The target is a DUF4440 domain-containing protein from Bacteroidota.

Target sequence: MRHIILMITFVLGIQTTNAQALSESDSLQIVNKINDWNQGWKTKDVELACKWYSKNADFTNAFGFNMIGQAEIQEYLTRVFGFDFVMAGNTEQTSLKLKKISDKAILVITTVERKGQKTVDNKSLGARNTTHYRFFEKTDQWEITAHLISDARSTESEKH

Starting minibinder sequence: SLKFEIDYAWFLIQYFSGVHNIEDPDDKKKFKKLLREAKKLLKKLETKKLSKKEAKKIIKKIRKKIAEMMKLAGIKELPIPQ

Predicted structure:
Amino acid sequence: MRHIILMITFVLGIQTTNAQALSESDSLQIVNKINDWNQGWKTKDVELACKWYSKNADFTNAFGFNMIGQAEIQEYLTRVFGFDFVMAGNTEQTSLKLKKISDKAILVITTVERKGQKTVDNKSLGARNTTHYRFFEKTDQWEITAHLISDARSTESEKH
Amino acid sequence: SLKFEIDYAWFLIQYFSGVHNIEDPDDKKKFKKLLREAKKLLKKLETKKLSKKEAKKIIKKIRKKIAEMMKLAGIKELPIPQ
Repeated sequence: MRHIILMITFVLGIQTTNAQALSESDSLQIVNKINDWNQGWKTKDVELACKWYSKNADFTNAFGFNMIGQAEIQEYLTRVFGFDFVMAGNTEQTSLKLKKISDKAILVITTVERKGQKTVDNKSLGARNTTHYRFFEKTDQWEITAHLISDARSTESEKH
Repeated sequence: SLKFEIDYAWFLIQYFSGVHNIEDPDDKKKFKKLLREAKKLLKKLETKKLSKKEAKKIIKKIRKKIAEMMKLAGIKELPIPQ
């Protein structure tokens, strides 16, 4: 279901204009690299989650923690994947949008819903929604050079 | 596990490093001192060979300083890592 939905969305995005059109090959590579990150997160596979960051990628999490470079990002995710209360439940990518900036630069925006997370004290959380902004640049291959996570958390904090 | 507690202490210290919204000057000064002390303790945890008992004692000191920083900053819930 999810792959079918992404393929349909991708085809529709390509049909805008020739000047703004993504090649089908480039678009599939980008989508597959996002899927690798999602799979790495789902299975707690840090190497897979970090596979497509450039050496000097700029990563900022939802709290404004800034990590520069694949090594710092890998260390951060290694710690996060070790938090069972964080990794509890399920995540689901709920949308994907590709915006061509140039022949060598693409902005990818995804939304993710997370259900079943817990506090450190093992109390249930409601669903949480994040938006991921990833900037991909092409040298020898498409790599993530910037990644920002935005968290729509105000309603959960205010409730309890 | 000891690894979990060290990694969570690291995360909390990073989180409180970004807190800048304390209005009272005396509270702000105390907050900054607590954060500096917590960072120093974390550095010991990450760089020195410590017994499990010694490491747990340092973690407890860090968590006490985190609790004080929560009070000064008006933060009632610990953050959930992303």

All structures and effects on binding here are computed predictions, presumably sensible estimates but never measured.

## Step 1: Arg63Glu

Binder Arg63, in helix 3, makes no lasting contact with the target. Does reversing its charge with Arg63Glu matter?

The calculation is essentially indifferent. Glu63 also stays clear of the target, which probably explains why. The starting design remains the template, the best design so far, on which each step builds.

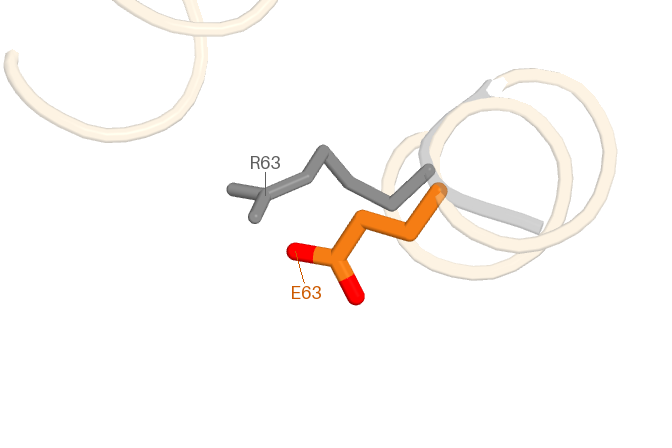
Arg63Glu, with the old side chain gray and the new orange; target residues, otherwise blue, are too distant to appear. Only one of the repeated predictions is pictured each time, with dashes for its possible hydrogen bonds; only those that persist from model to model count as bonds in the text.

## Step 2: Asp7Glu and Ile80Leu

Binder Asp7, in helix 1, forms a salt bridge with target Arg79 and touches Phe83. Ile80, in the binder's tail loop, rests on target Phe85 and Leu125. How do Asp7Glu and Ile80Leu fare together?

The pair is strongly disfavored, and the binder can no longer be placed reliably. Side-chain length or branching may matter, but neither mutation can be blamed individually.

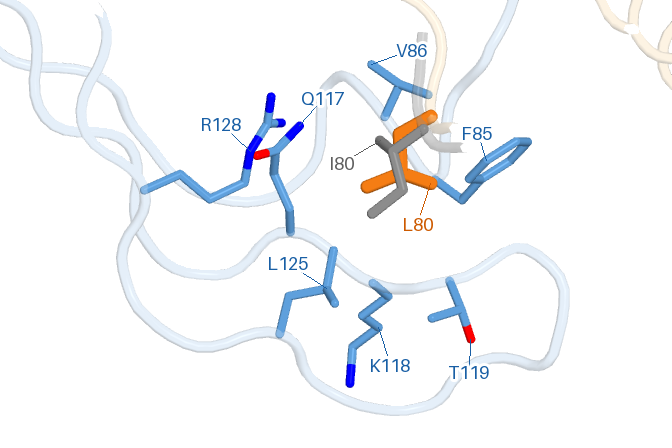
Ile80Leu beside target Phe85, Leu125 and Arg128.

## Step 3: Ile80Val

What if Ile80Val shortens that same binder side chain against target Phe85 and Leu125?

The calculation strongly favors this, and it becomes the template. Val80 keeps both contacts and adds packing and a backbone hydrogen bond with target Arg128, which binder Gln82 now touches too. The smaller branched residue may let the tail settle closer.

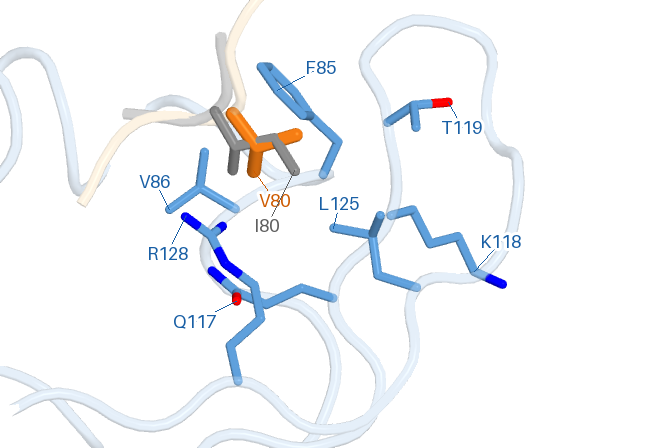
Ile80Val with target Phe85, Leu125 and Arg128.

## Step 4: Gln82Asp

The binder's terminal Gln82 touches target Ala62 and Arg128 and hydrogen-bonds to Arg114, Asp151 and, through its backbone, Tyr76. What does Gln82Asp do?

It is favored and carried forward. Asp82 lies against target Asn61, Ala62 and Phe63, hydrogen-bonding to Asn61, Tyr76 and the Ala62 backbone, while its own backbone bonds to Arg114. Target Arg128 loses its packing with binder Val80 but gains a bond to the backbone of binder Pro81. A short carboxylate seems to suit these hydrogen-bond donors.

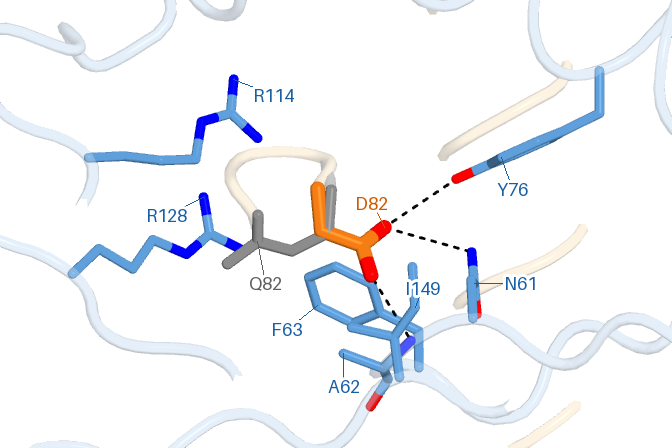
Gln82Asp among target Asn61, Ala62, Tyr76 and Arg114.

## Step 5: Tyr15Met and Pro79Phe

Binder Tyr15, in helix 1, meets target Phe63 and Phe65, and Pro79 in the binder's tail also touches Phe63. What follows from Tyr15Met with Pro79Phe?

The calculation heavily disfavors the combination and finds no dependable bound arrangement. Losing either the tyrosine ring or proline's rigidity could be responsible.

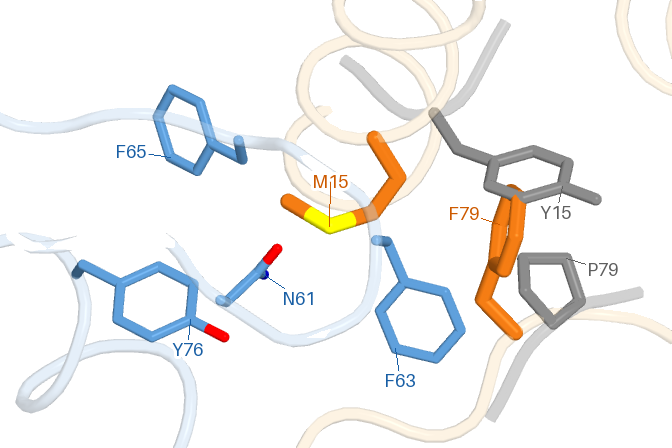
Tyr15Met and Pro79Phe near target Phe63 and Phe65.

## Step 6: Pro81Val

Binder Pro81 nestles against target Phe83, Phe85 and Val86, its backbone bonded to Arg128. How is Pro81Val received?

It is strongly disfavored, leaving the binder's placement uncertain. Valine is also hydrophobic, so the shape and backbone constraint of the proline ring probably matter.

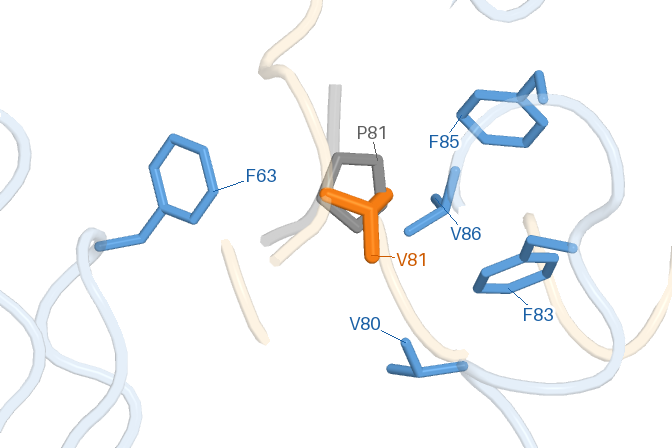
Pro81Val facing target Phe83, Phe85 and Val86.

## Step 7: Glu5Asp

Binder Glu5 lies in helix 1 without a steady target partner. Does Glu5Asp make a difference?

It is neither favored nor disfavored, and the template stands. Asp5 keeps the charge and likewise finds no partner, so the interface presumably feels little change.

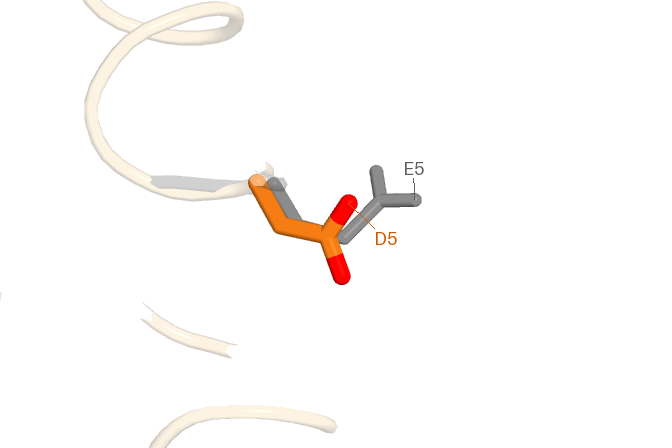
Glu5Asp, with no target residue near enough to show.

## Step 8: Trp10Phe and Pro79Leu

Binder Trp10, in helix 1, spans target Phe65, Tyr76 and Arg79, while binder Pro79 touches target Phe63. What comes of Trp10Phe plus Pro79Leu?

Together they are sharply disfavored, with no trustworthy docking. A smaller ring, a looser tail or both could be the cause.

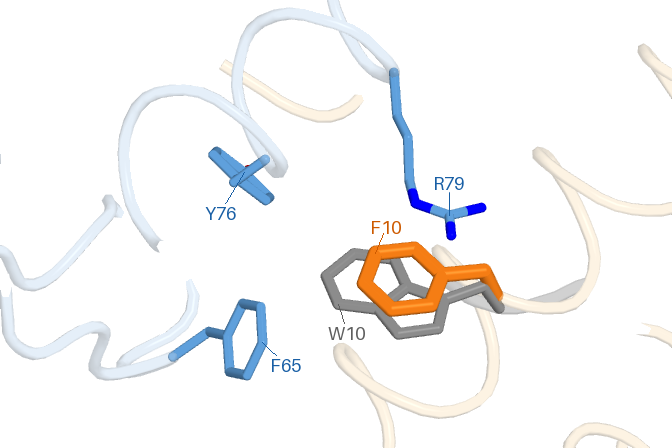
Trp10Phe near target Phe65, Tyr76 and Arg79.

## Step 9: Phe4Tyr and Lys76His

Binder Phe4, early in helix 1, contacts target Phe83, Phe85 and Val120; the binder's loop residue Lys76 has no lasting contact. How do Phe4Tyr and Lys76His compare with the template?

The calculation disfavors them by a wide margin. Tyr4 keeps both phenylalanines but loses Val120, His76 stays unengaged, and binder Asp82 stops packing against target Ala62. A hydroxyl may suit this oily patch poorly, though its effect is not isolated.

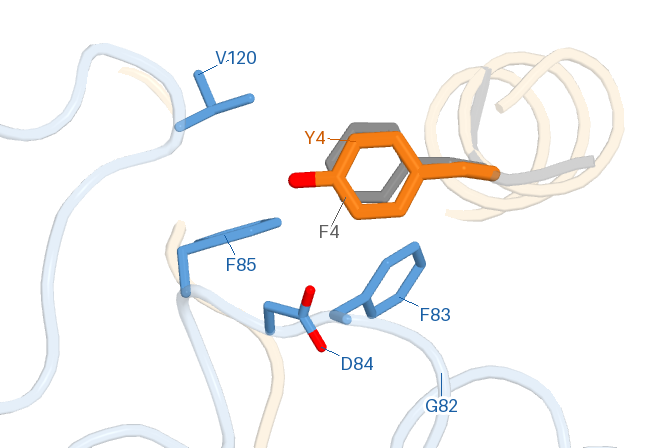
Phe4Tyr beside target Phe83, Phe85 and Val120.

## Step 10: Asp82Thr

Binder Asp82 hydrogen-bonds with target Asn61, Ala62, Tyr76 and Arg114 and touches Phe63. What is the effect of Asp82Thr?

This mutation is disfavored. Thr82 retains only packing against target Ala62, suggesting that a hydroxyl cannot sustain the network formed around the carboxylate.

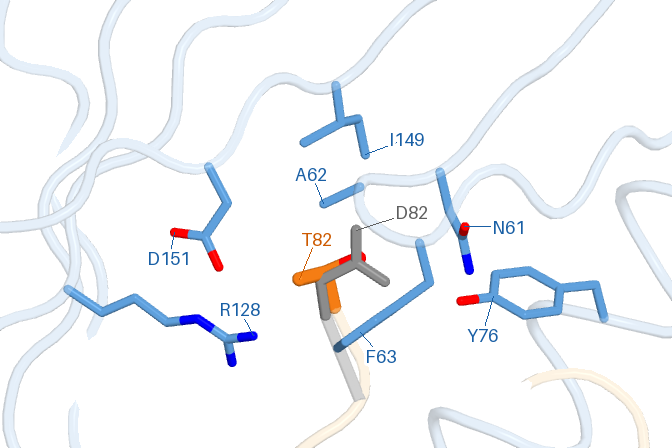
Asp82Thr with target Asn61, Ala62, Phe63 and Tyr76.

## Step 11: Trp10Phe

What happens when Trp10Phe alone replaces the binder ring lying across target Phe65, Tyr76 and Arg79?

The calculation strongly disfavors it. Phe10 reaches only Arg79, so the broad indole seems necessary to span the site. This could account for step 8, leaving the effect of Pro79Leu unknown.

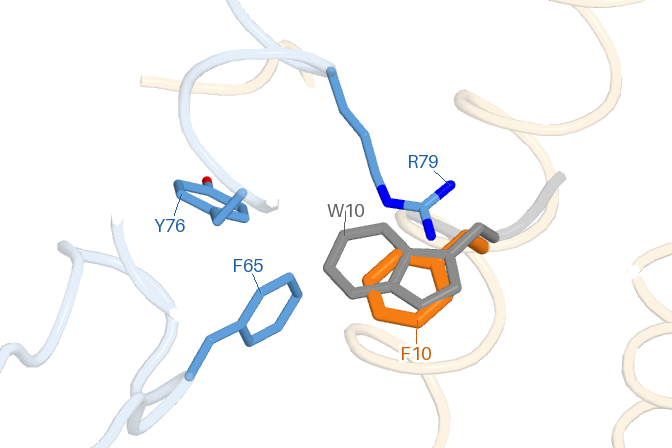
Trp10Phe against target Phe65, Tyr76 and Arg79.

## Step 12: Glu46Ala

Binder Glu46, in helix 2, forms a salt bridge with target Arg79. How does Glu46Ala fare?

The calculation shows no real preference, so the template keeps Glu46. Ala46 loses the contact, but the bridge appears dispensable, perhaps because binder Asp7 also pairs with that arginine.

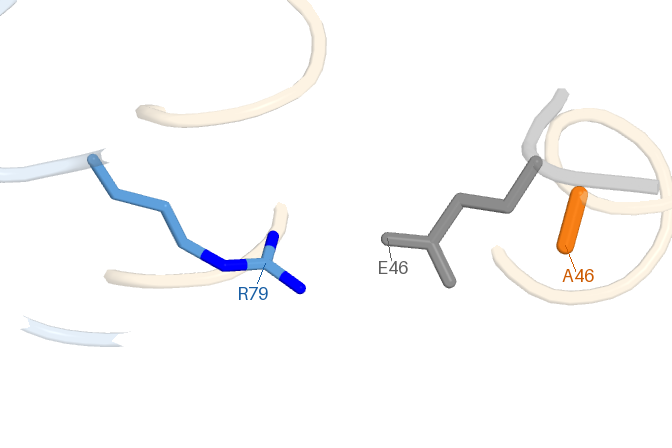
Glu46Ala opposite target Arg79.

## Step 13: Phe4Met and Gly18Leu

Binder Phe4 touches target Phe83, Phe85 and Val120, whereas Gly18, farther along binder helix 1, has no steady partner. What do Phe4Met and Gly18Leu bring?

The pair is favored, and both enter the template. Met4 holds the two phenylalanines but not Val120, and Leu18 reaches target Gly64 and Phe65. Leucine may extend the hydrophobic face and steady the helix, although the credit cannot be divided between the mutations.

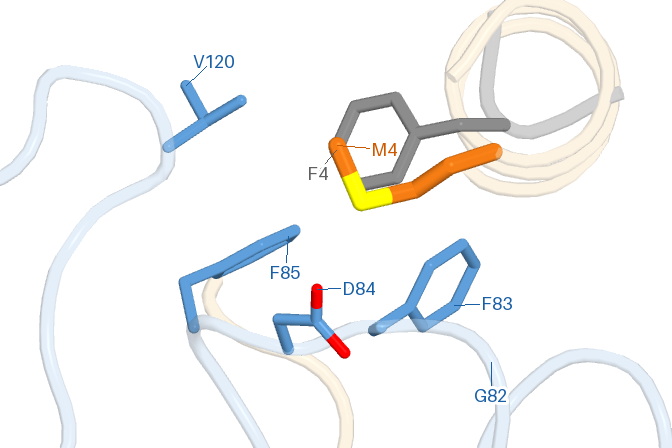
Phe4Met near target Phe83, Phe85 and Val120.

## Step 14: Tyr8Val and Tyr15Met

In helix 1, binder Tyr8 covers target Phe83, Phe85 and Val120, and binder Tyr15 meets target Phe63 and Phe65. Where do Tyr8Val and Tyr15Met lead?

The result is strongly disfavored. Met15 keeps its partners, but Val8 loses Val120. Binder Met4 and Val80 slip off target Phe85, and binder Asp82 off target Phe63. New contacts from binder Arg63, Leu78 and Asp82 to target Asp121, Val120 and Ile149, respectively, apparently fail to compensate. One or both rings may keep the interface seated.

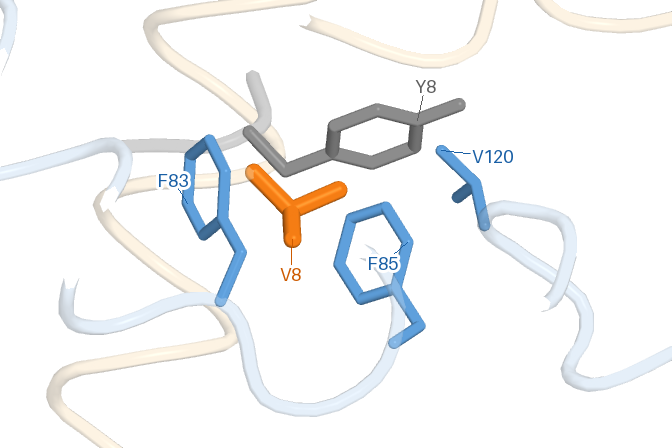
Tyr8Val beside target Phe83, Phe85 and Val120.

## Step 15: Tyr8Arg

How does the single binder mutation Tyr8Arg play out where tyrosine meets target Phe83, Phe85 and Val120?

It is heavily disfavored by the calculation, and no reliable complex emerges. Trading an aromatic ring for a charge probably clashes with this nonpolar surface.

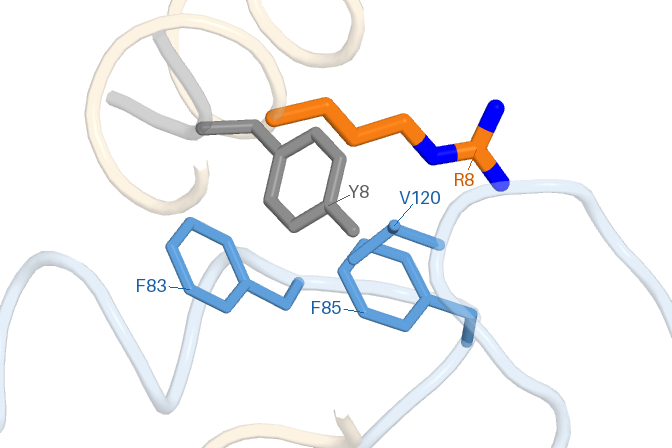
Tyr8Arg facing target Phe83, Phe85 and Val120.

## Step 16: Pro81Leu and Asp82Met

Binder Pro81 sits against target Phe83, Phe85 and Val86 and bonds to Arg128. Binder Asp82 touches target Phe63 and bonds to Ala62, Tyr76 and Arg114. What about Pro81Leu with Asp82Met?

The calculation strongly disfavors them. Their packing survives, and Met82 adds target Ile149, but both positions lose their hydrogen bonds. Binder Trp10, Phe11 and Val80 also part from target Phe65, Tyr76 and Phe85, respectively. Hydrophobic bulk seems a poor substitute for polar anchoring.

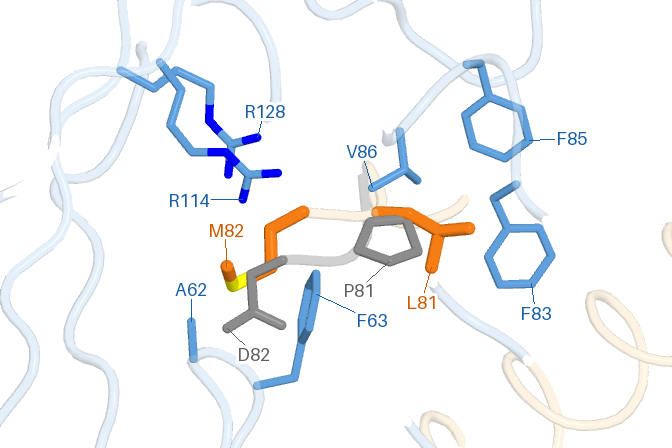
Pro81Leu and Asp82Met among target Ala62, Phe63, Phe85, Arg114 and Arg128.

## What the predictions favor

The best design is the template from step 13, carrying Phe4Met, Gly18Leu, Ile80Val and Gln82Asp. It is strongly favored over the start, and its interface is predicted with confidence.

Final sequence: SLKMEIDYAWFLIQYFSLVHNIEDPDDKKKFKKLLREAKKLLKKLETKKLSKKEAKKIIKKIRKKIAEMMKLAGIKELPVPD

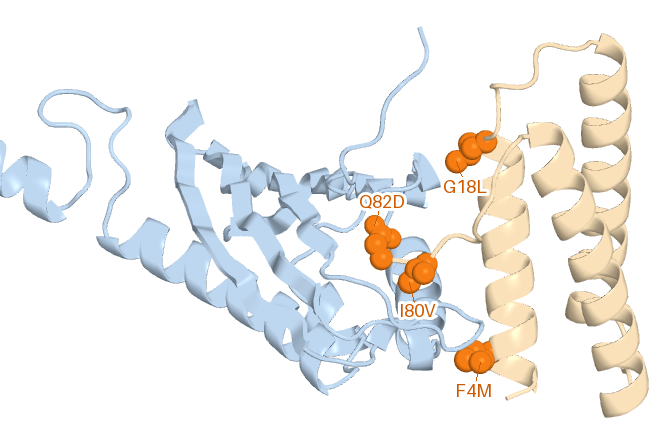
The final complex, with the target pale blue, the binder pale orange and side chains that differ from the start as orange spheres.

The predictions favor a binder helix with a broad hydrophobic face. Binder Met4 and Tyr8 cover target Phe83 and Phe85, while binder Trp10, Phe11, Tyr15 and Leu18 gather around target Phe63, Phe65 and Tyr76. Single mutations support a large indole at position 10 and an uncharged aromatic at 8. Binder Asp7 pairs with target Arg79, whereas the changes tried at binder positions 5, 46 and 63 matter little.

In the binder's tail, the preference is for compact valine at 80, rigid proline at 81 and hydrogen-bonding aspartate at 82. The calculation argues against shrinking Trp10, putting arginine at 8, replacing Pro81 or giving up the Asp82 carboxylate. Glu7, Tyr4, Met15, Leu80 and replacements of Pro79 also warrant caution, although each appears only within a disfavored pair.